Nanobody substitutions against mouse Fgd5

The target comes from mouse FYVE, RhoGEF and PH domain-containing protein 5 (Fgd5): RALVIAQELLSSEKAYVQMLQHLSLDFHGAVLRALENVEQEGREPLAQEELRQGLRELPAICDLHQGILESLEQRLGDCGEGQPQVADIFLAREQEFEHHAAHILQFDRYLGLLAESCLLSPRLATTVREFEQSSQGGGQSMKHRMLRVVQRLFQYQVLLTDYLNNLCPDSAEYDNTQSALTLISKVTDRANES

The starting binder is a 123-residue nanobody: QLQLVETGGGLVKPGGSLRLSCVVSGFTFSRYWMAWVRQAPGKELEWVSSISSGGSYTYYEDSVKGRFTISTDNAKNTLYLQMSSLKPEDTAVYYCARESTYFRSLDEYFDHWGQGTQVTVSS

Predicted complex (target, then binder):
Amino acid sequence: RALVIAQELLSSEKAYVQMLQHLSLDFHGAVLRALENVEQEGREPLAQEELRQGLRELPAICDLHQGILESLEQRLGDCGEGQPQVADIFLAREQEFEHHAAHILQFDRYLGLLAESCLLSPRLATTVREFEQSSQGGGQSMKHRMLRVVQRLFQYQVLLTDYLNNLCPDSAEYDNTQSALTLISKVTDRANES
Amino acid sequence: QLQLVETGGGLVKPGGSLRLSCVVSGFTFSRYWMAWVRQAPGKELEWVSSISSGGSYTYYEDSVKGRFTISTDNAKNTLYLQMSSLKPEDTAVYYCARESTYFRSLDEYFDHWGQGTQVTVSS
């Protein structure tokens, strides 16, 4: 049963990385180009600089999750023998999670800055609208699609809790999974903004 | 057996209020993100609001922000949507949905749905 949950972790990480690649390559690039045009007109609000800086974190978040995916593929590609061992993949990236936690959990704030910036820049508003109309998703708002960036940390909590409950309590993997859950829980508790 | 059952819909005049409820059974409610999704006549499904597992973070589509409030009561396994300042544009079937934890594609936003409750806003 633990192996089945580890395979679900792998499968969902593949989908998450695909989403991050789409956002990082297409949306992020288009917004930054639109912000460049506003800057060249000599009227860049401070909120747009904050937005630009926040959006530059998205490639780093994508790289973090690509690394997790590659490690999961390697560990579970050797499948069928013994208990899976995946918890250390998260523990090995403790500093990366802690570093990116505020940006991941504040992603809603960056979407708010984007919305405000669109009111001030018709070019940016057009760019965002074109991206929304061109992307897949069947009527899901850009905001809900982007919320997946935040949701992944909470999905790890569910996945790792289910995983833990199917491990032998005496195993090293059980202890490592408890530590991984503690790490993720600290990250999700950090930016507790109403 | 996993079930999501919406209630609280009805006919209301513009400017009015309604409170939708979604009673959940068959899973540990507080472990999952929950959402409200609506479909106006002849339109696509539209995400309205989401609430994080545990209830600490709430999110809203821009058109409803400030008018709608999503909340949970974990003791009753119930999700709520308090709607106020209702407009004719809010007329739709409102669905309770569980956000996918184990999505395998970009199209898998929700894994379980209620049957919906009709909200009609008209004079």
């Amino acid at each position: 049963r633990a192996l089945v949950i580890a395979q679900e972790l792998l499968s969902s990480e593949k989908a998450y990385v695909q989403m991050l690649q789409h956002l990082s390559l297409d949306f992020h690039g288009a917004v930054l180009r639109a912000l460049e045009n506003v800057e060249q007109e000599g009227r860049e609000p401070l909120a747009q600089e904050e937005l630009r800086q926040g959006l530059r974190e998205l490639p780093a978040i994508c790289d973090l999750h690509q690394g997790i995916l590659e490690s999961l593929e390697q560990r579970l590609g050797d499948c069928g023998e013994g208990q899976p061992q995946v918890a250390d993949i998260f523990l090995a990236r403790e500093q990366e999670f802690e570093h990116h936690a505020a940006h991941i959990l504040q992603f809603d704030r960056y979407l708010g800055l984007l919305a405000e910036s669109c009111l001030l820049s018709p070019r940016l508003a057009t760019t965002v609208r074109e991206f929304e109309q061109s992307s897949q998703g069947g009527g899901q708002s850009m905001k809900h699609r982007m919320l997946r960036v935040v949701q992944r940390l909470f999905q790890y909590q569910v996945l790792l809790t289910d995983y833990l409950n199917n491990l032998c309590p005496d195993s090293a993997e059980y202890d490592n999974t408890q530590s991984a859950l503690t790490l993720i829980s600290k990250v999700t508790d950090r930016a507790n903004e109403s | 057996q996993l079930q999501l059952v919406e209630t609280g819909g009805g006919l209301v005049k513009p400017g009015g209020s309604l409170r939708l409820s979604c009673v959940v059974s068959g899973f540990t409610f507080s472990r999952y993100w929950m959402a409200w999704v609506r479909q106006a006549p002849g339109k696509e499904l539209e995400w309205v609001s989401s609430i994080s597992s545990g209830g600490s973070y709430t999110y809203y589509e821009d058109s409803v922000k400030g008018r709608f409030t999503i909340s949970t009561d974990n003791a009753k396994n119930t999700l709520y949507l308090q709607m106020s300042s209702l407009k004719p544009e809010d007329t739709a079937v409102y669905y309770c949905a569980r956000e996918s934890t184990y999505f395998r594609s970009l199209d898998e936003y929700f894994d379980h749905w209620g049957q919906g409750t009709q909200v009609t806003v008209s004079s």

The site is mostly helical, mixing the target's nonpolar Leu147, Phe154 and Val158 with its charged Glu8, Lys143, Arg148 and Asp162. Numbering runs sequentially along each chain, not by an antibody scheme. Every structure and outcome here is a computed prediction, not a measurement.

The binder's CDR3 loop hydrogen-bonds to target His144 and Gln151 through Glu99, and to Gln155 through the Ser100 backbone, while its Tyr109 rests on target Gln140, His144, Arg145 and Arg148. Would E99L+S100N+Y109L be a step backward? Yes, predicted binding worsens greatly. The complex cannot be modelled reliably, so the new contacts are unknown, and no single substitution can be blamed.

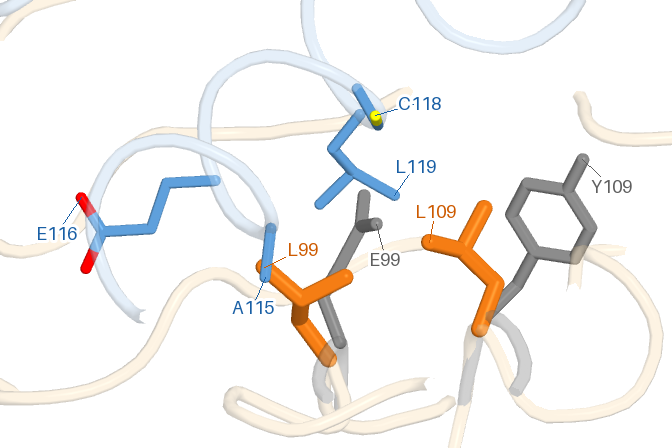
E99L and Y109L near target Ala115, Glu116, Cys118 and Leu119, with the old binder overlaid on the new pose (old side chains gray, new orange, target blue). Each close-up shows one of several predicted models, with close polar atoms joined by dashes; the text goes by what most predictions agree on, which may be fewer bonds.

In the starting binder, Ala35 has no steady partner, Thr101 touches target Val158, Phe103 meets target Ala15, Tyr16, Arg148 and Gln155, and Leu106 lies on target Met19. Is A35H+T101V+F103E+L106F a stronger binder? Yes, it is predicted stronger and becomes the current lead. His35 grazes target Gln151, Glu103 and Phe106 hold nothing steadily, and Val101 covers target Val158 and Leu159. Valine plausibly suits that nonpolar patch, but its contribution is not isolated.

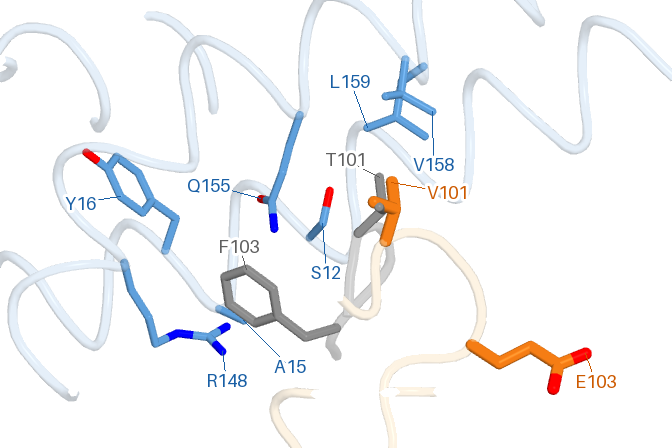
T101V and F103E with target Tyr16, Arg148, Val158 and Leu159.

Binder Ser53, in CDR2, only brushes target Phe154, and binder Phe106 is unengaged. Is S53P+F106E likely to hurt the interaction? Yes, it is predicted to hurt. Pro53 settles against Phe154, Glu106 finds no partner, and binder Phe110 leaves target His144. These mixed changes offer no clear cause.

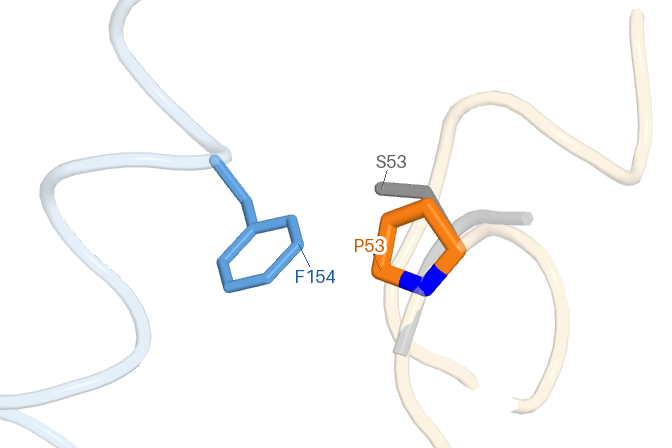
S53P beside target Phe154.

The current lead's Arg104 forms a salt bridge with target Glu8 and touches Ser11, while its His35 and Phe106 make little contact. What's the verdict on H35A+R104K+F106W? Neutral: computed binding is about the same, so the lead stays. Lys104 loses the bridge, but Trp106 lies against target Met19, His22 and Arg145, and binder Glu99 pairs with target Arg148. Gains and losses may cancel.

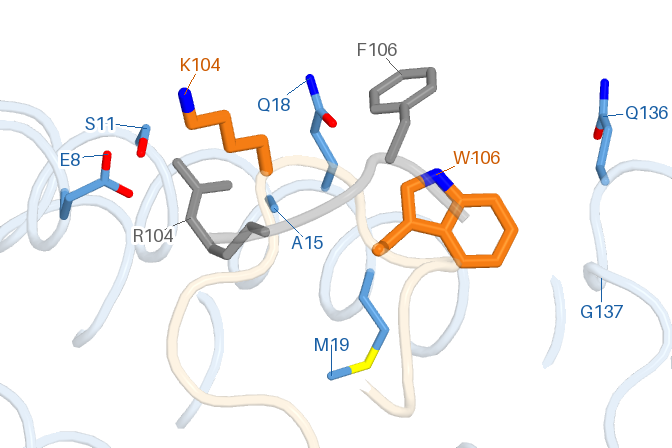
R104K and F106W, old binder overlaid, near target Glu8, Ser11 and Met19.

In CDR2, binder Tyr57 contacts target Leu105, Phe154 and Ala191 and bonds to the Thr188 backbone; binder Phe106 and Asp107 lack steady partners. Is binding impaired by Y57H+F106E+D107Y? Yes, impaired, according to the prediction. His57 bonds to the target's Ala191 backbone, and Glu106 and Tyr107 both bond to target His22. Losing the tyrosine's packing may outweigh the gains here.

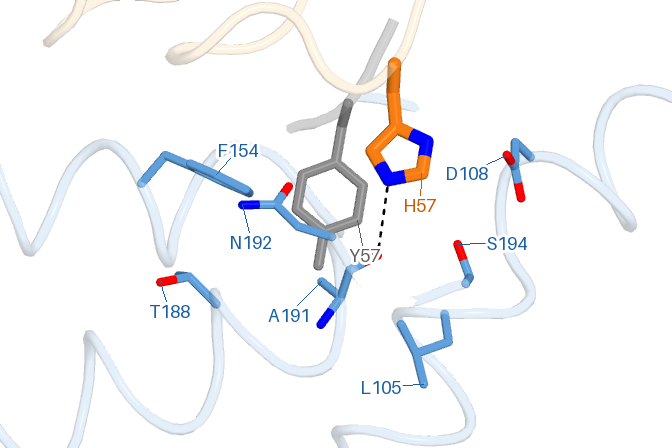
Y57H among target Leu105, Phe154, Thr188 and Ala191.

The current lead thus retains Tyr57 and its contacts, with His35 near target Gln151 and Val101 on target Val158 and Leu159. What would you expect from H35A+Y57H+V101I? Expect roughly unchanged binding, and no new lead. Ala35 is unengaged, His57 reaches target Ala191, Asn192 and Ser194, and Ile101 adds target Gln155. Binder Glu99 again pairs with target Arg148, perhaps offsetting a cost at position 57.

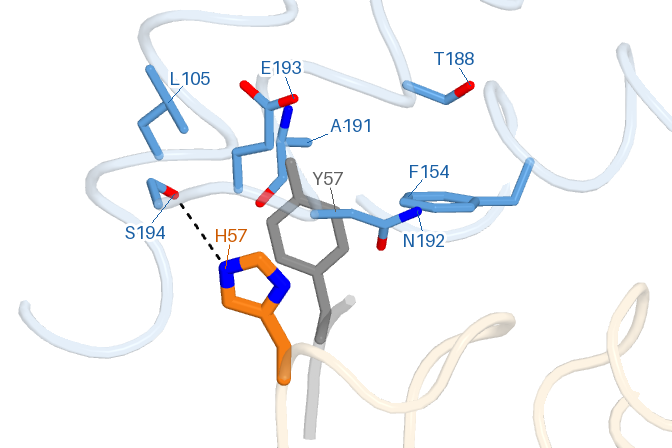
Y57H with target Ala191, Asn192 and Ser194.

Binder Phe106 and Asp107 still hold nothing steadily. Would F106E+D107Y be a step backward? No, a predicted step forward, and this becomes the current lead. Glu106 lies along target Gln18 and Met19 and hydrogen-bonds to His22, Tyr107 touches target Gln136, and binder Glu103 gains a salt bridge to target Arg148. Since F106E found no partner alongside S53P, its value probably depends on its neighbours. The same pair fared worse with Y57H, implicating histidine in that setback.

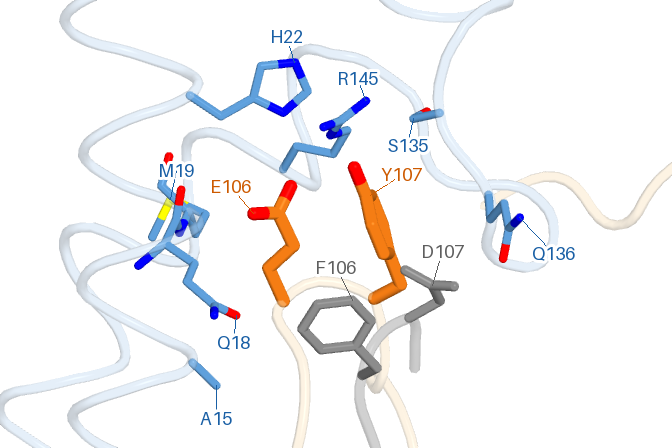
F106E and D107Y, old binder overlaid, with target Gln18, Met19, His22 and Gln136.

Binder Ser53 skims target Phe154, and binder Ser105 skims target Ala15 and Arg148. Is S53P+S105T a stronger binder? No, it is modelled as weaker. Pro53 presses on Phe154, while Thr105 just reaches Ala15. The cost may lie nearby, where binder Ser100 loses its bond to target Gln155 and binder Glu103 its bridge to Arg148.

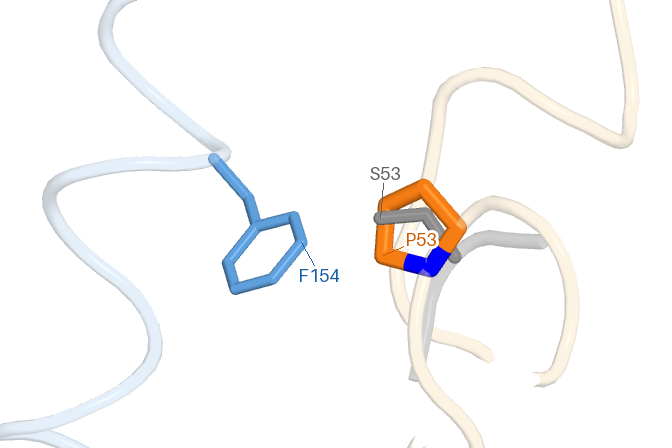
S53P and target Phe154.

Those serines keep their light contacts in the current lead, whose Tyr57 now packs against and bonds to target Ala191 and Asn192. Is S53P+Y57H+S105T likely to hurt? Yes, and the predicted loss is large. Pro53 meets target Phe154, His57 bonds to Ala191 and Asn192, and Thr105 stays peripheral. Only Y57H separates this from the previous trial, so histidine appears costly here, perhaps indirectly: binder Arg31 loses its salt bridge to target Asp162.

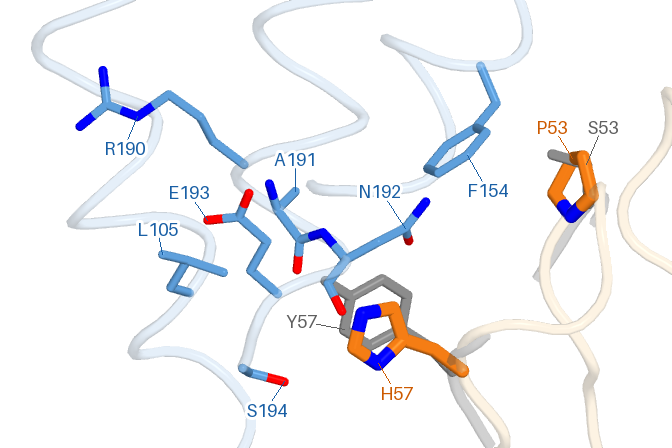
S53P and Y57H with target Phe154, Ala191 and Asn192.

Binder Glu103 bonds to target Ser12 and Gln155 and pairs with Arg148, while binder Tyr57 and Ser105 sit as before. What's the verdict on Y57H+E103M+S105T? Mildly favourable: predicted binding improves slightly, making this the current lead. Met103 nestles against target Ser12, Ala15 and Tyr16, His57 bonds to target Ala191 and Asn192, and Thr105 grazes Ala15. Flexible, nonpolar methionine may suit this helix face, although it is not tested alone.

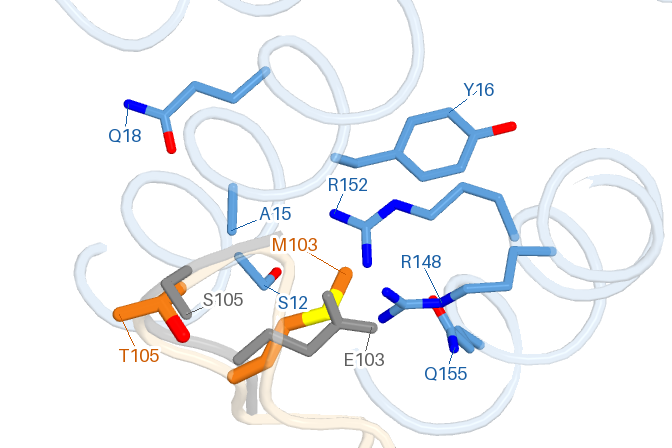
E103M and S105T with target Ser12, Ala15, Tyr16 and Arg148.

Binder His35 and Ser53 scarcely reach target Gln151 and Phe154, respectively. Is binding impaired by H35A+S53P? No, it is predicted to be preserved, and the lead stands. Ala35 has no steady partner, Pro53 rests on Phe154, and binder Glu99 trades target Gln151 and Gln155 for His144 and Arg148, apparently an even exchange.

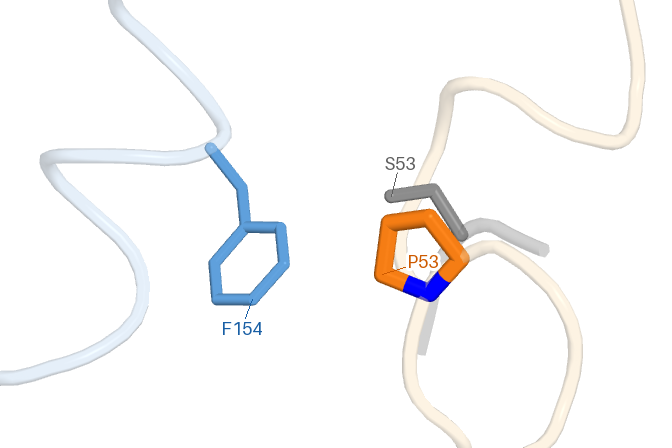
S53P next to target Phe154.

Beyond those two marginal positions, binder Thr105 only brushes target Ala15. What would you expect from H35A+S53P+T105S? Expect about the same binding, so nothing is carried forward. Ala35 and Pro53 behave as before, and Ser105 also brushes Ala15, suggesting that threonine's extra methyl matters little here.

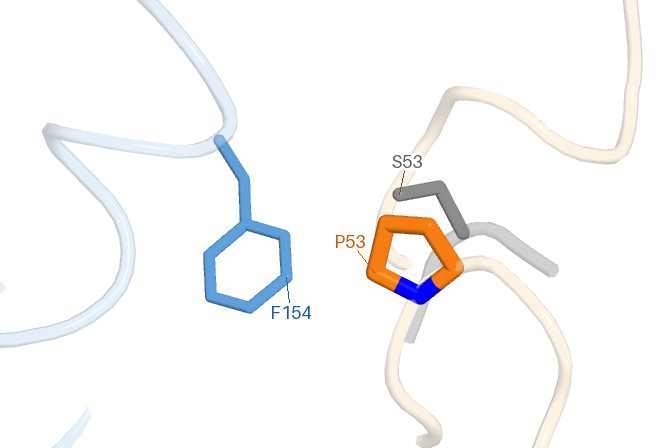
S53P shown with target Phe154.

Binder Glu106 lies against target Gln18 and Met19, bonding to His22 and, through its backbone, to Arg148. Would E106L be a step backward? Yes, computed binding worsens. Leucine contacts target Ala15, Gln18 and Met19 but makes neither hydrogen bond, so packing alone seems insufficient in this setting.

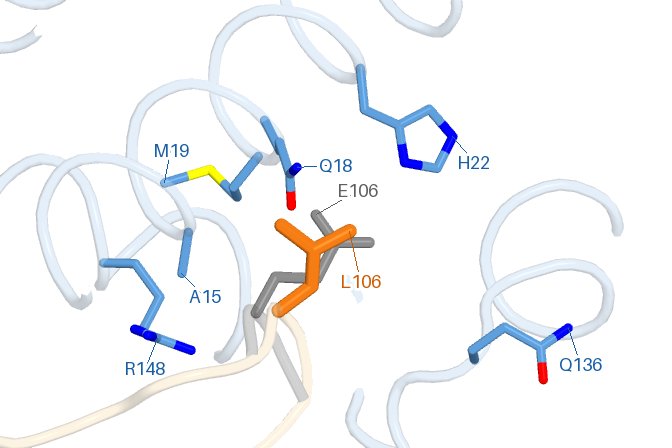
E106L with target Gln18, Met19, His22 and Arg148.

Binder Tyr109 spreads across target Gln140, His144 and Arg148. Is the Y109Q variant a stronger binder? No, it is predicted weaker. Glutamine hydrogen-bonds to Gln140 and His144, but those bonds apparently cannot replace the ring's broad packing.

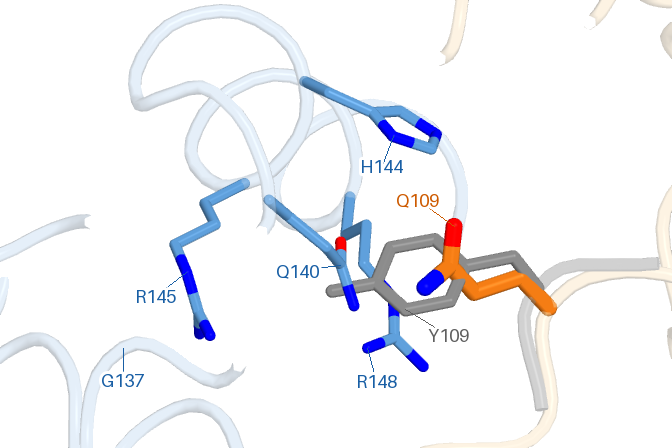
Y109Q with target Gln140, His144 and Arg148.

The best design carries A35H+Y57H+T101V+F103M+S105T+L106E+D107Y and is predicted to bind far better than the start, with a confidently modelled interface: QLQLVETGGGLVKPGGSLRLSCVVSGFTFSRYWMHWVRQAPGKELEWVSSISSGGSHTYYEDSVKGRFTISTDNAKNTLYLQMSSLKPEDTAVYYCARESVYMRTEYEYFDHWGQGTQVTVSS

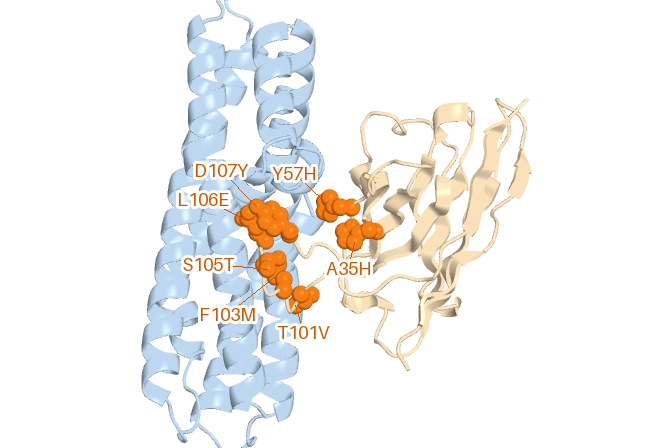
The final complex, with the target pale blue, the binder pale orange and substituted side chains as orange spheres.

What does this target want? The predictions favour a CDR3 that combines packing with well-placed polar groups. The clearest evidence supports an aromatic ring at binder position 109, against target His144, and a hydrogen-bonding glutamate at 106, facing target His22, which improves the design when introduced with binder Tyr107. Less directly, they favour nonpolar side chains at 101, over target Val158 and Leu159, and at 103, beside target Ala15 and Tyr16.

Around that loop, binder Trp33 covers target Leu147, Val150 and Phe154, while binder Arg31, Asp62 and Arg104 pair with target Asp162, Lys143 and Glu8, respectively. The predictions discourage leucine at 106, glutamine at 109, and the combination E99L+S100N+Y109L. Histidine at 57 is tolerated only in some backgrounds, and proline at 53 adds packing without appearing in any improved design.